# Designing an antibody Fv against SufE

The target is the bacterial Fe-S cluster assembly protein SufE: MEETISRYKEDFDLFPTANDKLEYIFDLGKKHTTLPEEEKNDETFVEGCASAAWLVGKCKDGRLVLRGEGTSEMAKGMLTLLLDIFNNRTPDEILTFDPEKLHEMGVIELLSPVRQQSLEAFLNKVYAYAKRCKEKEIPNES

The starting Fv, numbered sequentially along each chain: VH: EVKLEESGGGLVQPGGSMKLSCVASGFTSNVVFINWVRQSPEKGLEWVAEIQTWYSPEVTYYAESVKGRFTISSDKSKRSVYLQMNNLRAEDTGIYFCSLLRNRVLYWGQGTLVTVSS VL: QAVVTQESALTTSPGETVTLTCRSSTGFDSDPDDLNWVQEKPDHLFTGLIGGTNNRGPGVPARFSGSLIGDKAALTITGAQTDDEAIYFCALYYGNSWVFGGGTKLTVL

Folding the sequences together gives this model.
């Protein structure tokens, strides 16, 4: 997790202005994938996000496998970034992670207050999936 | 339910000091954007200061008209936000509200009156 | 920096639809993050109505709705009631601060 954050910090440090860093986030969103409609439901919905978003978490071989879909361009970019950090980690890695380390990338403070609160909503959903995976309550992929 | 309650207002002479308090409850989020906003007949609604509690140390911003004189702070254990106001001026007179951004919407307290008069 | 401009006053009647507008010198994105509509009733009772384009606060009646119309944000009251008589502020988060409009006094006769 920290290596991925450090790699993104190096990337963002190449851009001199806040607008350039935000454009890089939009560019990350070009890699954004979608979820099948059957996976977009009340169970996968991320409550508290500024725009509609869904997160699917499944426990596979002791690791949390995450997939998601956002609906705004900023959400698509941020989701791509956050999934790169959190996907395929053990529950203990996720549950012991200090969310303040996300600020080391130098871009979280550039987000609007509403987007920073959306980030908390995303993190809470990830933590809920991680707790279930640790307790083996999330179905494994068969 | 989100609840905000301001206190600490009153009459003060120019050049004096006053500390306002805001107790915020009814939510569980750690990412909190709390503001002081004042209302006067001359200027209407005027933003004063903001504290963002997710960061360590906490991030603060101030209106230019109060920068260097006012300090916003928090005590998470008491769910309280404070506004220390120093070197008060007549133009600081108004009703001071704390306001909380949550789920894209601003929540407001009932306000506390500050009167700066000789 | 940013200047938020609103109509100073509007008059409507019970049952009518009325639209209040808000213009920002910085413009609005297609989905503005921190646009807010706020209602002030006597005595200094402030209630957040709408956040973003059309996210209603808890307990806010469905007759209140928000939209973007051209380069303006709009607050629409569909079927105005006499207790909707109030001052309505447009607020925008810009440059790490809130910027308030001058408010629109709505009279319901």
């Amino acid at each position: 997790m920290e290596e991925t954050i450090s790699r993104y910090k190096e990337d963002f440090d190449l851009f001199p202005t806040a607008n350039d860093k935000l454009e890089y986030i939009f560019d990350l969103g070009k890699k954004h994938t979608t979820l099948p409609e059957e996976e977009k439901n009340d169970e996968t919905f991320v409550e508290g996000c500024a725009s509609a978003a869904w997160l699917v978490g499944k426990c596979k071989d002791g690791r949390l496998v995450l997939r998601g879909e956002g609906t705004s361009e900023m959400a698509k970019g941020m989701l791509t970034l956050l999934l790169d950090i959190f996907n395929n980690r053990t529950p203990d890695e996720i549950l012991t992670f200090d969310p303040e380390k996300l600020h080391e990338m130098g871009v979280i403070e550039l987000l609007s207050p509403v987007r920073q609160q959306s980030l908390e909503a995303f993190l809470n959903k990830v933590y809920a999936y991680a707790k279930r995976c640790k307790e083996k309550e999330i179905p494994n992929e068969s | 339910e989100v609840k905000l309650e301001e206190s600490g207002g009153g009459l003060v002479q120019p050049g004096g000091s006053m500390k306002l308090s805001c107790v915020a409850s009814g939510f569980t989020s750690n990412v909190v954007f709390i503001n002081w906003v004042r209302q006067s007949p001359e200027k209407g609604l005027e933003w004063v200061a903001e504290i963002q509690t997710w960061y360590s140390p906490e991030v603060t911003y101030y209106a230019e008209s109060v920068k260097g004189r006012f300090t916003i702070s928090s005590d998470k254990s008491k769910r309280s936000v404070y506004l220390q106001m120093n070197n008060l001026r007549a133009e600081d007179t108004g009703i001071y509200f704390c306001s909380l951004l949550r789920n894209r919407v601003l929540y407001w307290g009932q306000g506390t009156l500050v009167t700066v008069s000789s | 920096q940013a200047v938020v401009t609103q109509e100073s006053a509007l008059t409507t009647s019970p049952g009518e639809t009325v639209t209040l507008t808000c213009r920002s010198s910085t413009g609005f994105d297609s989905d503005p993050d921190d646009l807010n509509w706020v209602q002030e009733k006597p005595d200094h009772l402030f209630t957040g109505l709408i956040g973003g384009t059309n996210n209603r606060g808890p307990g806010v009646p469905a007759r209140f709705s928000g939209s973007l119309i051209g380069d303006k944000a709009a607050l629409t009251i569909t079927g105005a009631q006499t207790d909707d008589e109030a001052i309505y502020f447009c607020a925008l988060y810009y440059g790490n601060s809130w910027v308030f409009g001058g408010g629109t006094k709505l009279t319901v006769l």

Every structure and outcome here is a computed prediction, not an experimental measurement.

## Mutant 1

Problem: What is the net effect of light-chain Asp33Glu on binding?

Solution: Essentially none is predicted, so the starting design remains the parent, the design on which changes are made. Glu33 forms a salt bridge with target Arg115 and a hydrogen bond to target Ser112. The parent cannot be placed reliably on SufE, so there are no earlier contacts to compare.

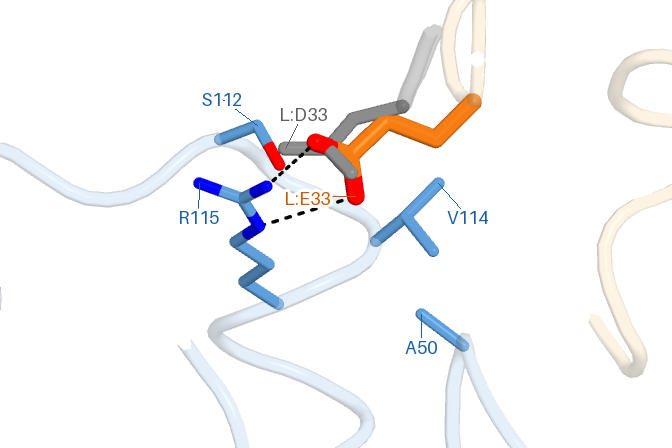
Light-chain Asp33Glu with target Ala50, Ser112, Val114 and Arg115, showing the old side chain in gray, the new in orange and target residues in blue. In every panel, a dashed line is a polar contact in that particular model; the description keeps to bonds found in a majority of the models.

## Mutant 2

Problem: Does heavy-chain Phe33Tyr make a better binder?

Solution: No, a worse one is predicted, and the parent stays. Neither design settles convincingly on the target, leaving the cost of the added hydroxyl unexplained.

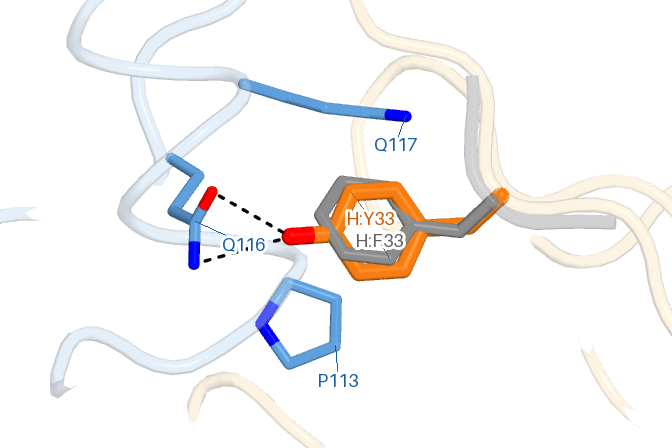
Heavy-chain Phe33Tyr with target Pro113, Gln116 and Gln117.

## Mutant 3

Problem: Is the heavy-chain Arg104Asp mutant a stronger binder?

Solution: No, it is predicted to be weaker and is dropped. The change shortens the side chain and reverses its charge, but there is no dependable structure to interpret.

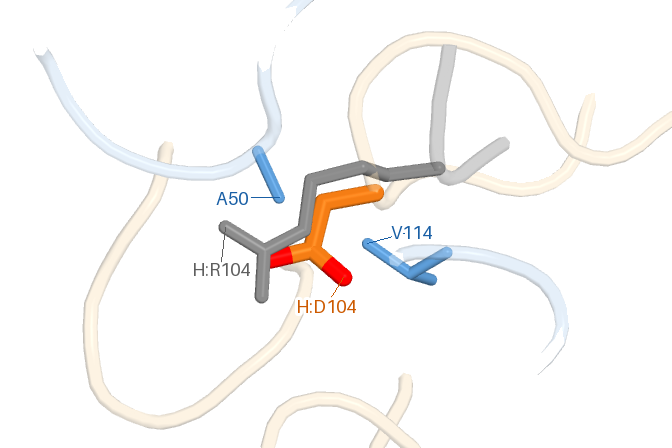
Heavy-chain Arg104Asp with target Ala50 and Val114.

## Mutant 4

Problem: Would heavy-chain Ser56Lys with light-chain Ser30Asp strengthen the grip?

Solution: Yes, modelled binding strengthens, and this becomes the parent. The Fv now has a credible placement, with Lys56 against target Glu100, while Asp30 finds no lasting partner. A positive side chain beside an acidic one plausibly helps, though neither change is tested alone.

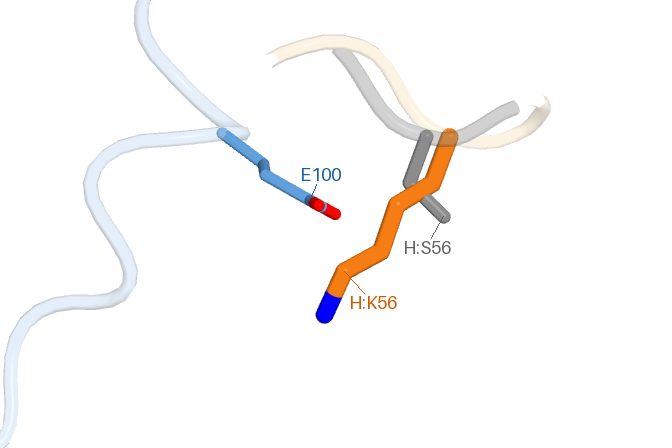
Heavy-chain Ser56Lys with target Glu100.

## Mutant 5

Problem: Say we introduce heavy-chain Arg104Gln with light-chain Asp31Ser and Pro32Ala. Gain, loss or no real change?

Solution: A predicted gain, and all three carry forward. Like arginine, Gln104 hydrogen-bonds to the backbone of target Ala50 and rests against target Ala50 and Val114. Ser31 still grazes target Arg115 but no longer target Ser72, and position 32 stays out of steady contact. Heavy-chain Leu101 loses its packing against target Val114, so the contacts do not explain the gain.

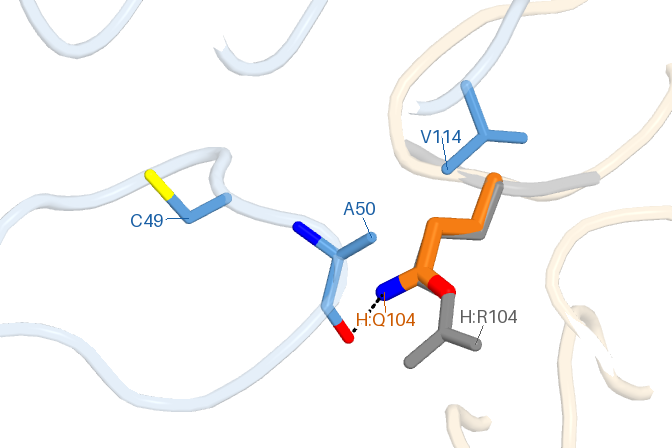
Heavy-chain Arg104Gln with target Cys49, Ala50 and Val114.

## Mutant 6

Problem: What is the net effect of heavy-chain Ser29Lys and Gln104Trp with light-chain Asp33Trp?

Solution: A large predicted loss, so the parent stays. In the parent, Ser29 hydrogen-bonds to target Glu120, Gln104 bonds to the target Ala50 backbone, and Asp33 forms a salt bridge with target Arg115. The mutant has no reliable placement, perhaps because bulkier residues disrupt these polar pairings.

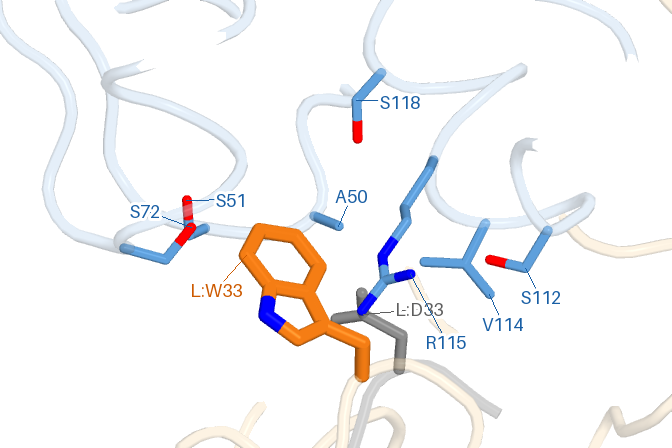
Light-chain Asp33Trp with target residues including Ser112, Val114 and Arg115.

## Mutant 7

Problem: Do heavy-chain Ser29Asp and light-chain Ser31Phe improve the binder?

Solution: No, predicted binding worsens, and both are discarded. Ser29's hydrogen bond to target Glu120 dwindles to a glancing contact, possibly because the two carboxylates repel. Phe31 loses serine's faint touch on target Arg115. A new hydrogen bond from light-chain Asp34 to target Ser112 apparently cannot compensate.

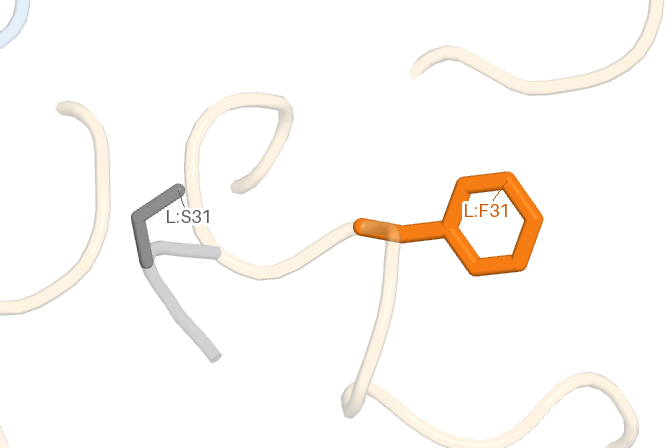
Light-chain Ser31Phe, with the parent overlaid on the mutant's pose and no target residue near enough to draw.

## Mutant 8

Problem: Does the heavy-chain Phe33Leu mutant bind more strongly?

Solution: No, it is predicted to be far weaker, and the parent stays. The phenyl ring lies against target Pro113, Gln116 and Gln117, whereas with leucine the whole placement becomes uncertain. Both residues are hydrophobic, which suggests that shape matters here too.

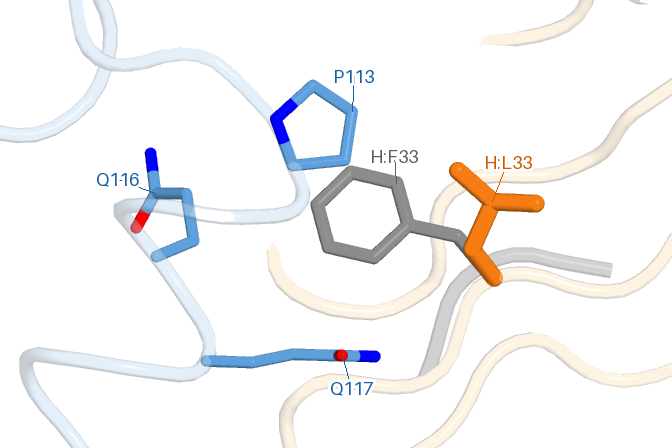
Heavy-chain Phe33Leu with target Pro113, Gln116 and Gln117.

## Mutant 9

Problem: Would heavy-chain Tyr55Arg with light-chain Asp34Tyr tighten the grip?

Solution: No, the modelled grip weakens greatly, and neither is kept. Tyr55 leans on target His103 and hydrogen-bonds to target Gln116, while Asp34 skims target Ser112 and Pro113. The mutant cannot be positioned with confidence. Removing one ring or crowding in the other could be responsible.

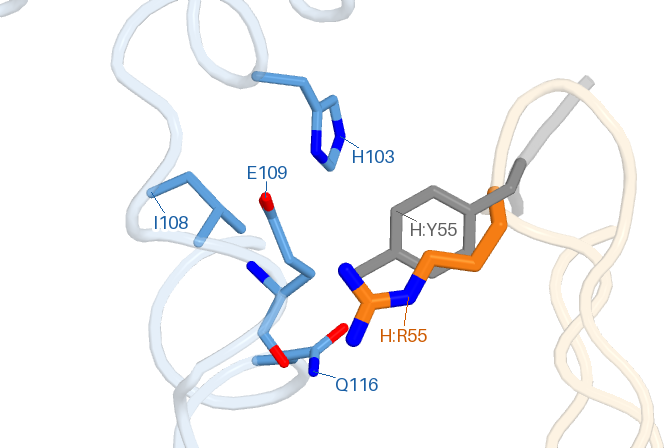
Heavy-chain Tyr55Arg overlaid on the parent's pose, with target His103, Ile108, Glu109 and Gln116.

## Mutant 10

Problem: Say we combine heavy-chain Phe33Val and Arg102Gln with light-chain Asn55His. Gain, loss or no real change?

Solution: A large predicted gain, giving a new parent. Val33 keeps only the ring's contact with target Pro113. Position 102 still brushes target Gln117, and light-chain position 55 still lacks a steady partner.

Elsewhere in the heavy chain, Gln52 gains a hydrogen bond to target Gln116, Trp54 packs against that same residue, and Tyr55 reaches target Ile108. Meanwhile, Val31 loses a backbone bond to target Glu120 and Gln104 leaves target Val114. The smaller valine may let neighbors shift, but no single change can be credited.

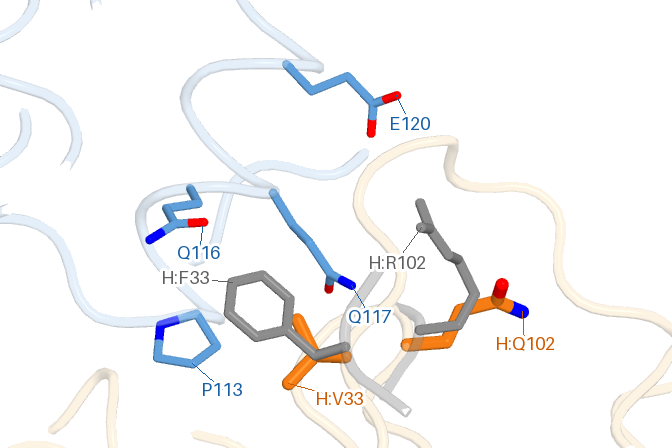
Heavy-chain Phe33Val and Arg102Gln with target Pro113, Gln116, Gln117 and Glu120.

## Mutant 11

Problem: What is the net effect of heavy-chain Val33Trp and Trp54Ser?

Solution: A large loss in computed binding, so the parent stays. Trp54 covers target Ile108, Gln116, Leu119 and Leu123, a mostly hydrophobic patch that serine fails to engage. Trp33 keeps target Pro113 and adds target Gln116, but heavy-chain Gln52 and Tyr55 lose their newly gained contacts. Uncovering the patch is a likely cause, though bulk at 33 may contribute.

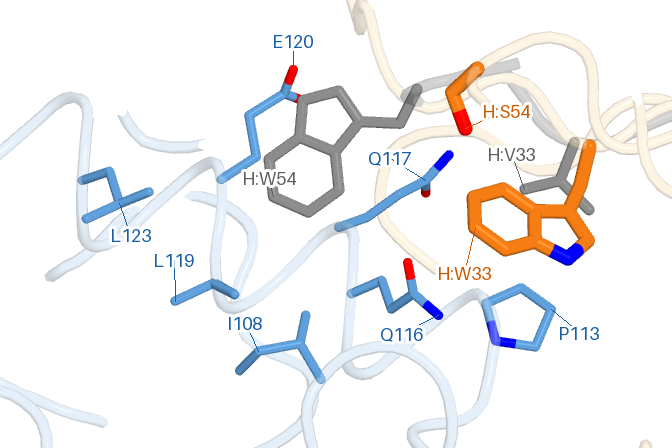
Heavy-chain Trp54Ser and Val33Trp with target residues including Ile108, Pro113, Gln116, Leu119 and Leu123.

## Mutant 12

Problem: Does heavy-chain Pro57Thr make a better binder?

Solution: Yes, by prediction it does, and it becomes the parent. Proline makes no steady contact, whereas threonine hydrogen-bonds to target Glu100 through both backbone and side chain and meets target His103. The benefit probably comes from its backbone NH and hydroxyl, which proline lacks. Heavy-chain Trp54 also gains packing against target Pro99 and Leu102 and a hydrogen bond to that proline's backbone, while heavy-chain Tyr55 leaves target His103 and Ile108.

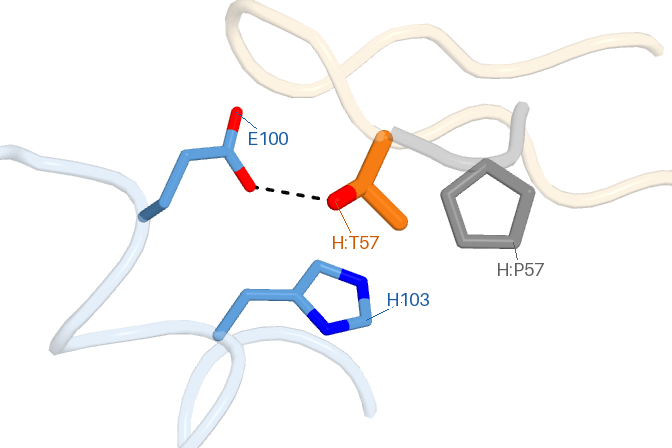
Heavy-chain Pro57Thr with target Glu100 and His103, the parent overlaid on the mutant's pose.

## Mutant 13

Problem: Is the light-chain Ser31Thr mutant a stronger binder?

Solution: No, it is expected to bind about as well, and is not kept. Serine has no steady contact in this parent, and threonine only grazes target Ser51 and Ser72, presumably too lightly to matter.

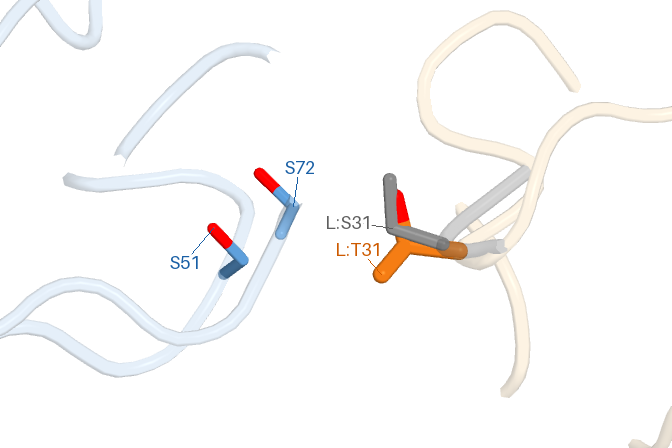
Light-chain Ser31Thr with target Ser51 and Ser72.

## Mutant 14

Problem: Would heavy-chain Gln102Ser with light-chain Asp30Lys and Tyr93Asn strengthen the grip?

Solution: No, predicted binding stays roughly level, and the parent stands. Position 102 still skims target Gln117, and position 30 has no steady partner with either charge. Asn93 keeps tyrosine's contact with target Pro113 but loses target Ser112, suggesting that the ring is dispensable.

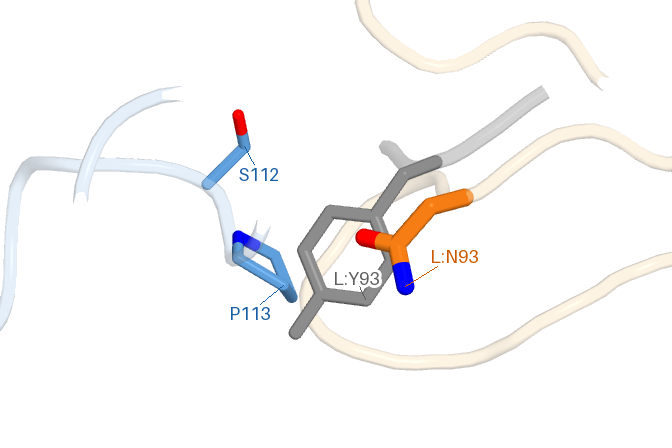
Light-chain Tyr93Asn with target Ser112 and Pro113.

## Mutant 15

Problem: Say we introduce light-chain Asp30Gly and Asp34Glu. Gain, loss or no real change?

Solution: No real change is predicted, so neither carries forward. Position 30 remains unengaged. Glu34 preserves the hydrogen bond to target Ser112 and adds a salt bridge with target Arg115. That may add little because light-chain Asp29 and Asp33 already pair with this arginine in the parent.

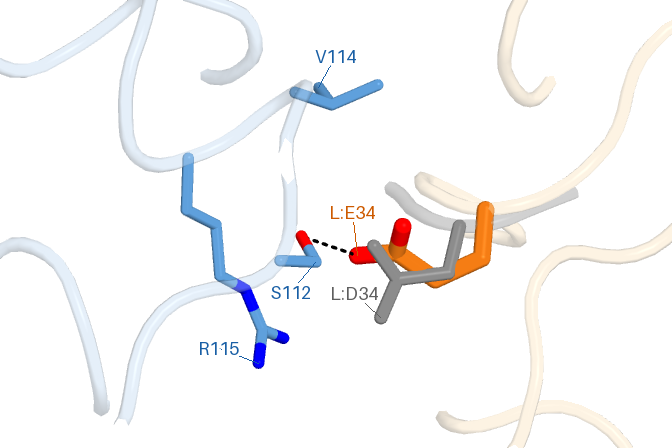
Light-chain Asp34Glu with target Ser112, Val114 and Arg115.

## Mutant 16

Problem: What is the net effect of heavy-chain Val33Phe with light-chain Asp30Gly and Ser97Gln?

Solution: Little or none is predicted, and the parent stays. Phe33 reaches target Gln116 and Gln117 as well as Pro113, but heavy-chain Gln52 loses its bond to target Gln116, perhaps an even trade. Neither light-chain position makes steady contact before or after. This cautions against crediting valine alone for mutant 10.

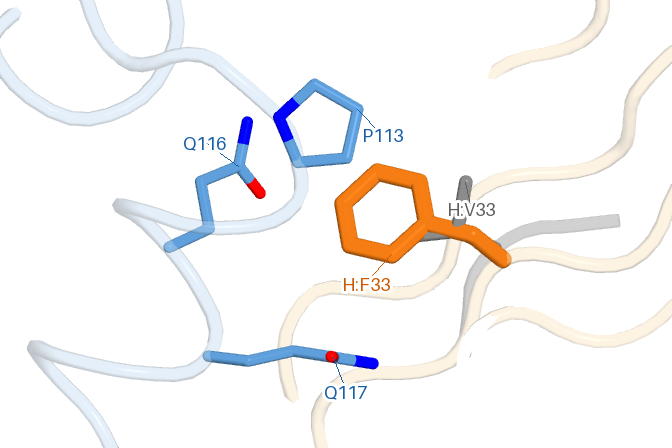
Heavy-chain Val33Phe with target Pro113, Gln116 and Gln117.

## Mutant 17

Problem: Do heavy-chain Val31His, Glu50Phe and Trp54Phe improve the binder?

Solution: No, predicted binding is far worse, and all are discarded. His31 trades packing against target Glu120 for target Pro113 and loses a backbone bond to target Gln117. Position 50 still only brushes target Pro113.

Phe54 gains a backbone bond to target His103 but lets go of target Pro99, Glu100, Leu102 and Leu123. Heavy-chain Thr57 loses its backbone bond to target Glu100, while heavy-chain Gln52 and Tyr55 pick up target Pro113 and Leu123, respectively. The smaller ring at 54, lacking tryptophan's NH donor, is a plausible but unisolated cause.

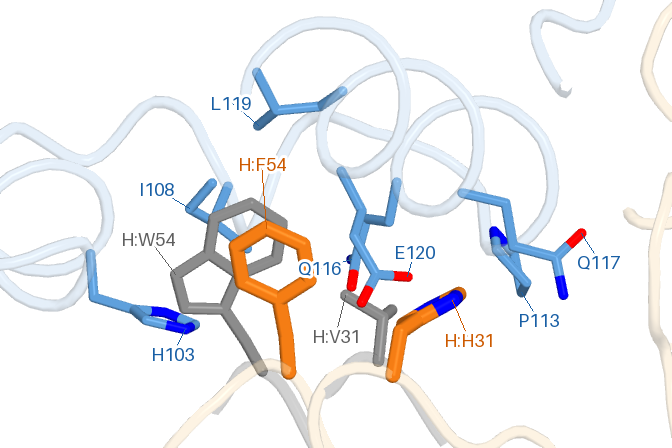
Heavy-chain Trp54Phe and Val31His with target residues including His103, Ile108, Gln116 and Gln117.

## What SufE wants from a binder

The best design is mutant 12, predicted to bind far better than the start: VH: EVKLEESGGGLVQPGGSMKLSCVASGFTSNVVVINWVRQSPEKGLEWVAEIQTWYKTEVTYYAESVKGRFTISSDKSKRSVYLQMNNLRAEDTGIYFCSLLQNQVLYWGQGTLVTVSS VL: QAVVTQESALTTSPGETVTLTCRSSTGFDDSADDLNWVQEKPDHLFTGLIGGTNHRGPGVPARFSGSLIGDKAALTITGAQTDDEAIYFCALYYGNSWVFGGGTKLTVL

It carries heavy-chain Phe33Val, Ser56Lys, Pro57Thr, Arg102Gln and Arg104Gln, with light-chain Ser30Asp, Asp31Ser, Pro32Ala and Asn55His. Its interface is modelled with confidence.

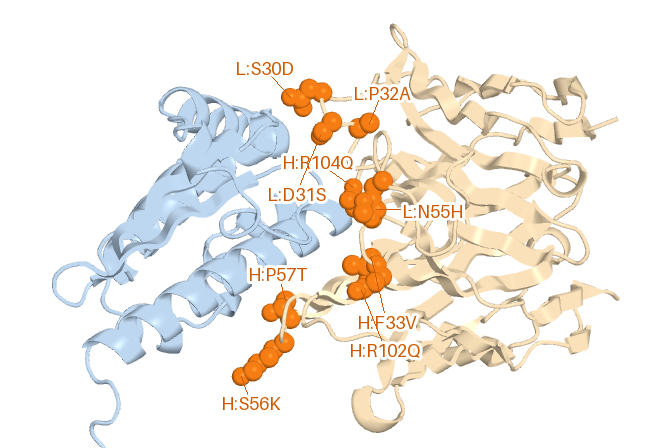
The final complex, with the target pale blue, the binder pale orange and side chains that differ from the start as orange spheres.

In the heavy chain, the predictions favor tryptophan at 54 across target Pro99, Leu102, Ile108, Leu119 and Leu123, with Lys56 and the hydrogen-bonding Thr57 beside target Glu100. They favor a small hydroxyl residue at 29 for target Glu120, valine or phenylalanine at 33 against target Pro113, and glutamine at 104 beside target Ala50. Heavy-chain Val31 and Leu101 add nonpolar packing and backbone bonds to target Gln117.

In the light chain, they favor acidic residues at 29, 33 and 34 around target Arg115 and Ser112, while position 30 appears tolerant.

They disfavor heavy-chain Leu33 and, in the starting design, heavy-chain Tyr33 and Asp104. Less certainly, because these changes come in combinations, they argue against shrinking heavy-chain Trp54, putting charge at heavy-chain 29 or 55, and replacing light-chain Asp33 or Asp34 with aromatic residues.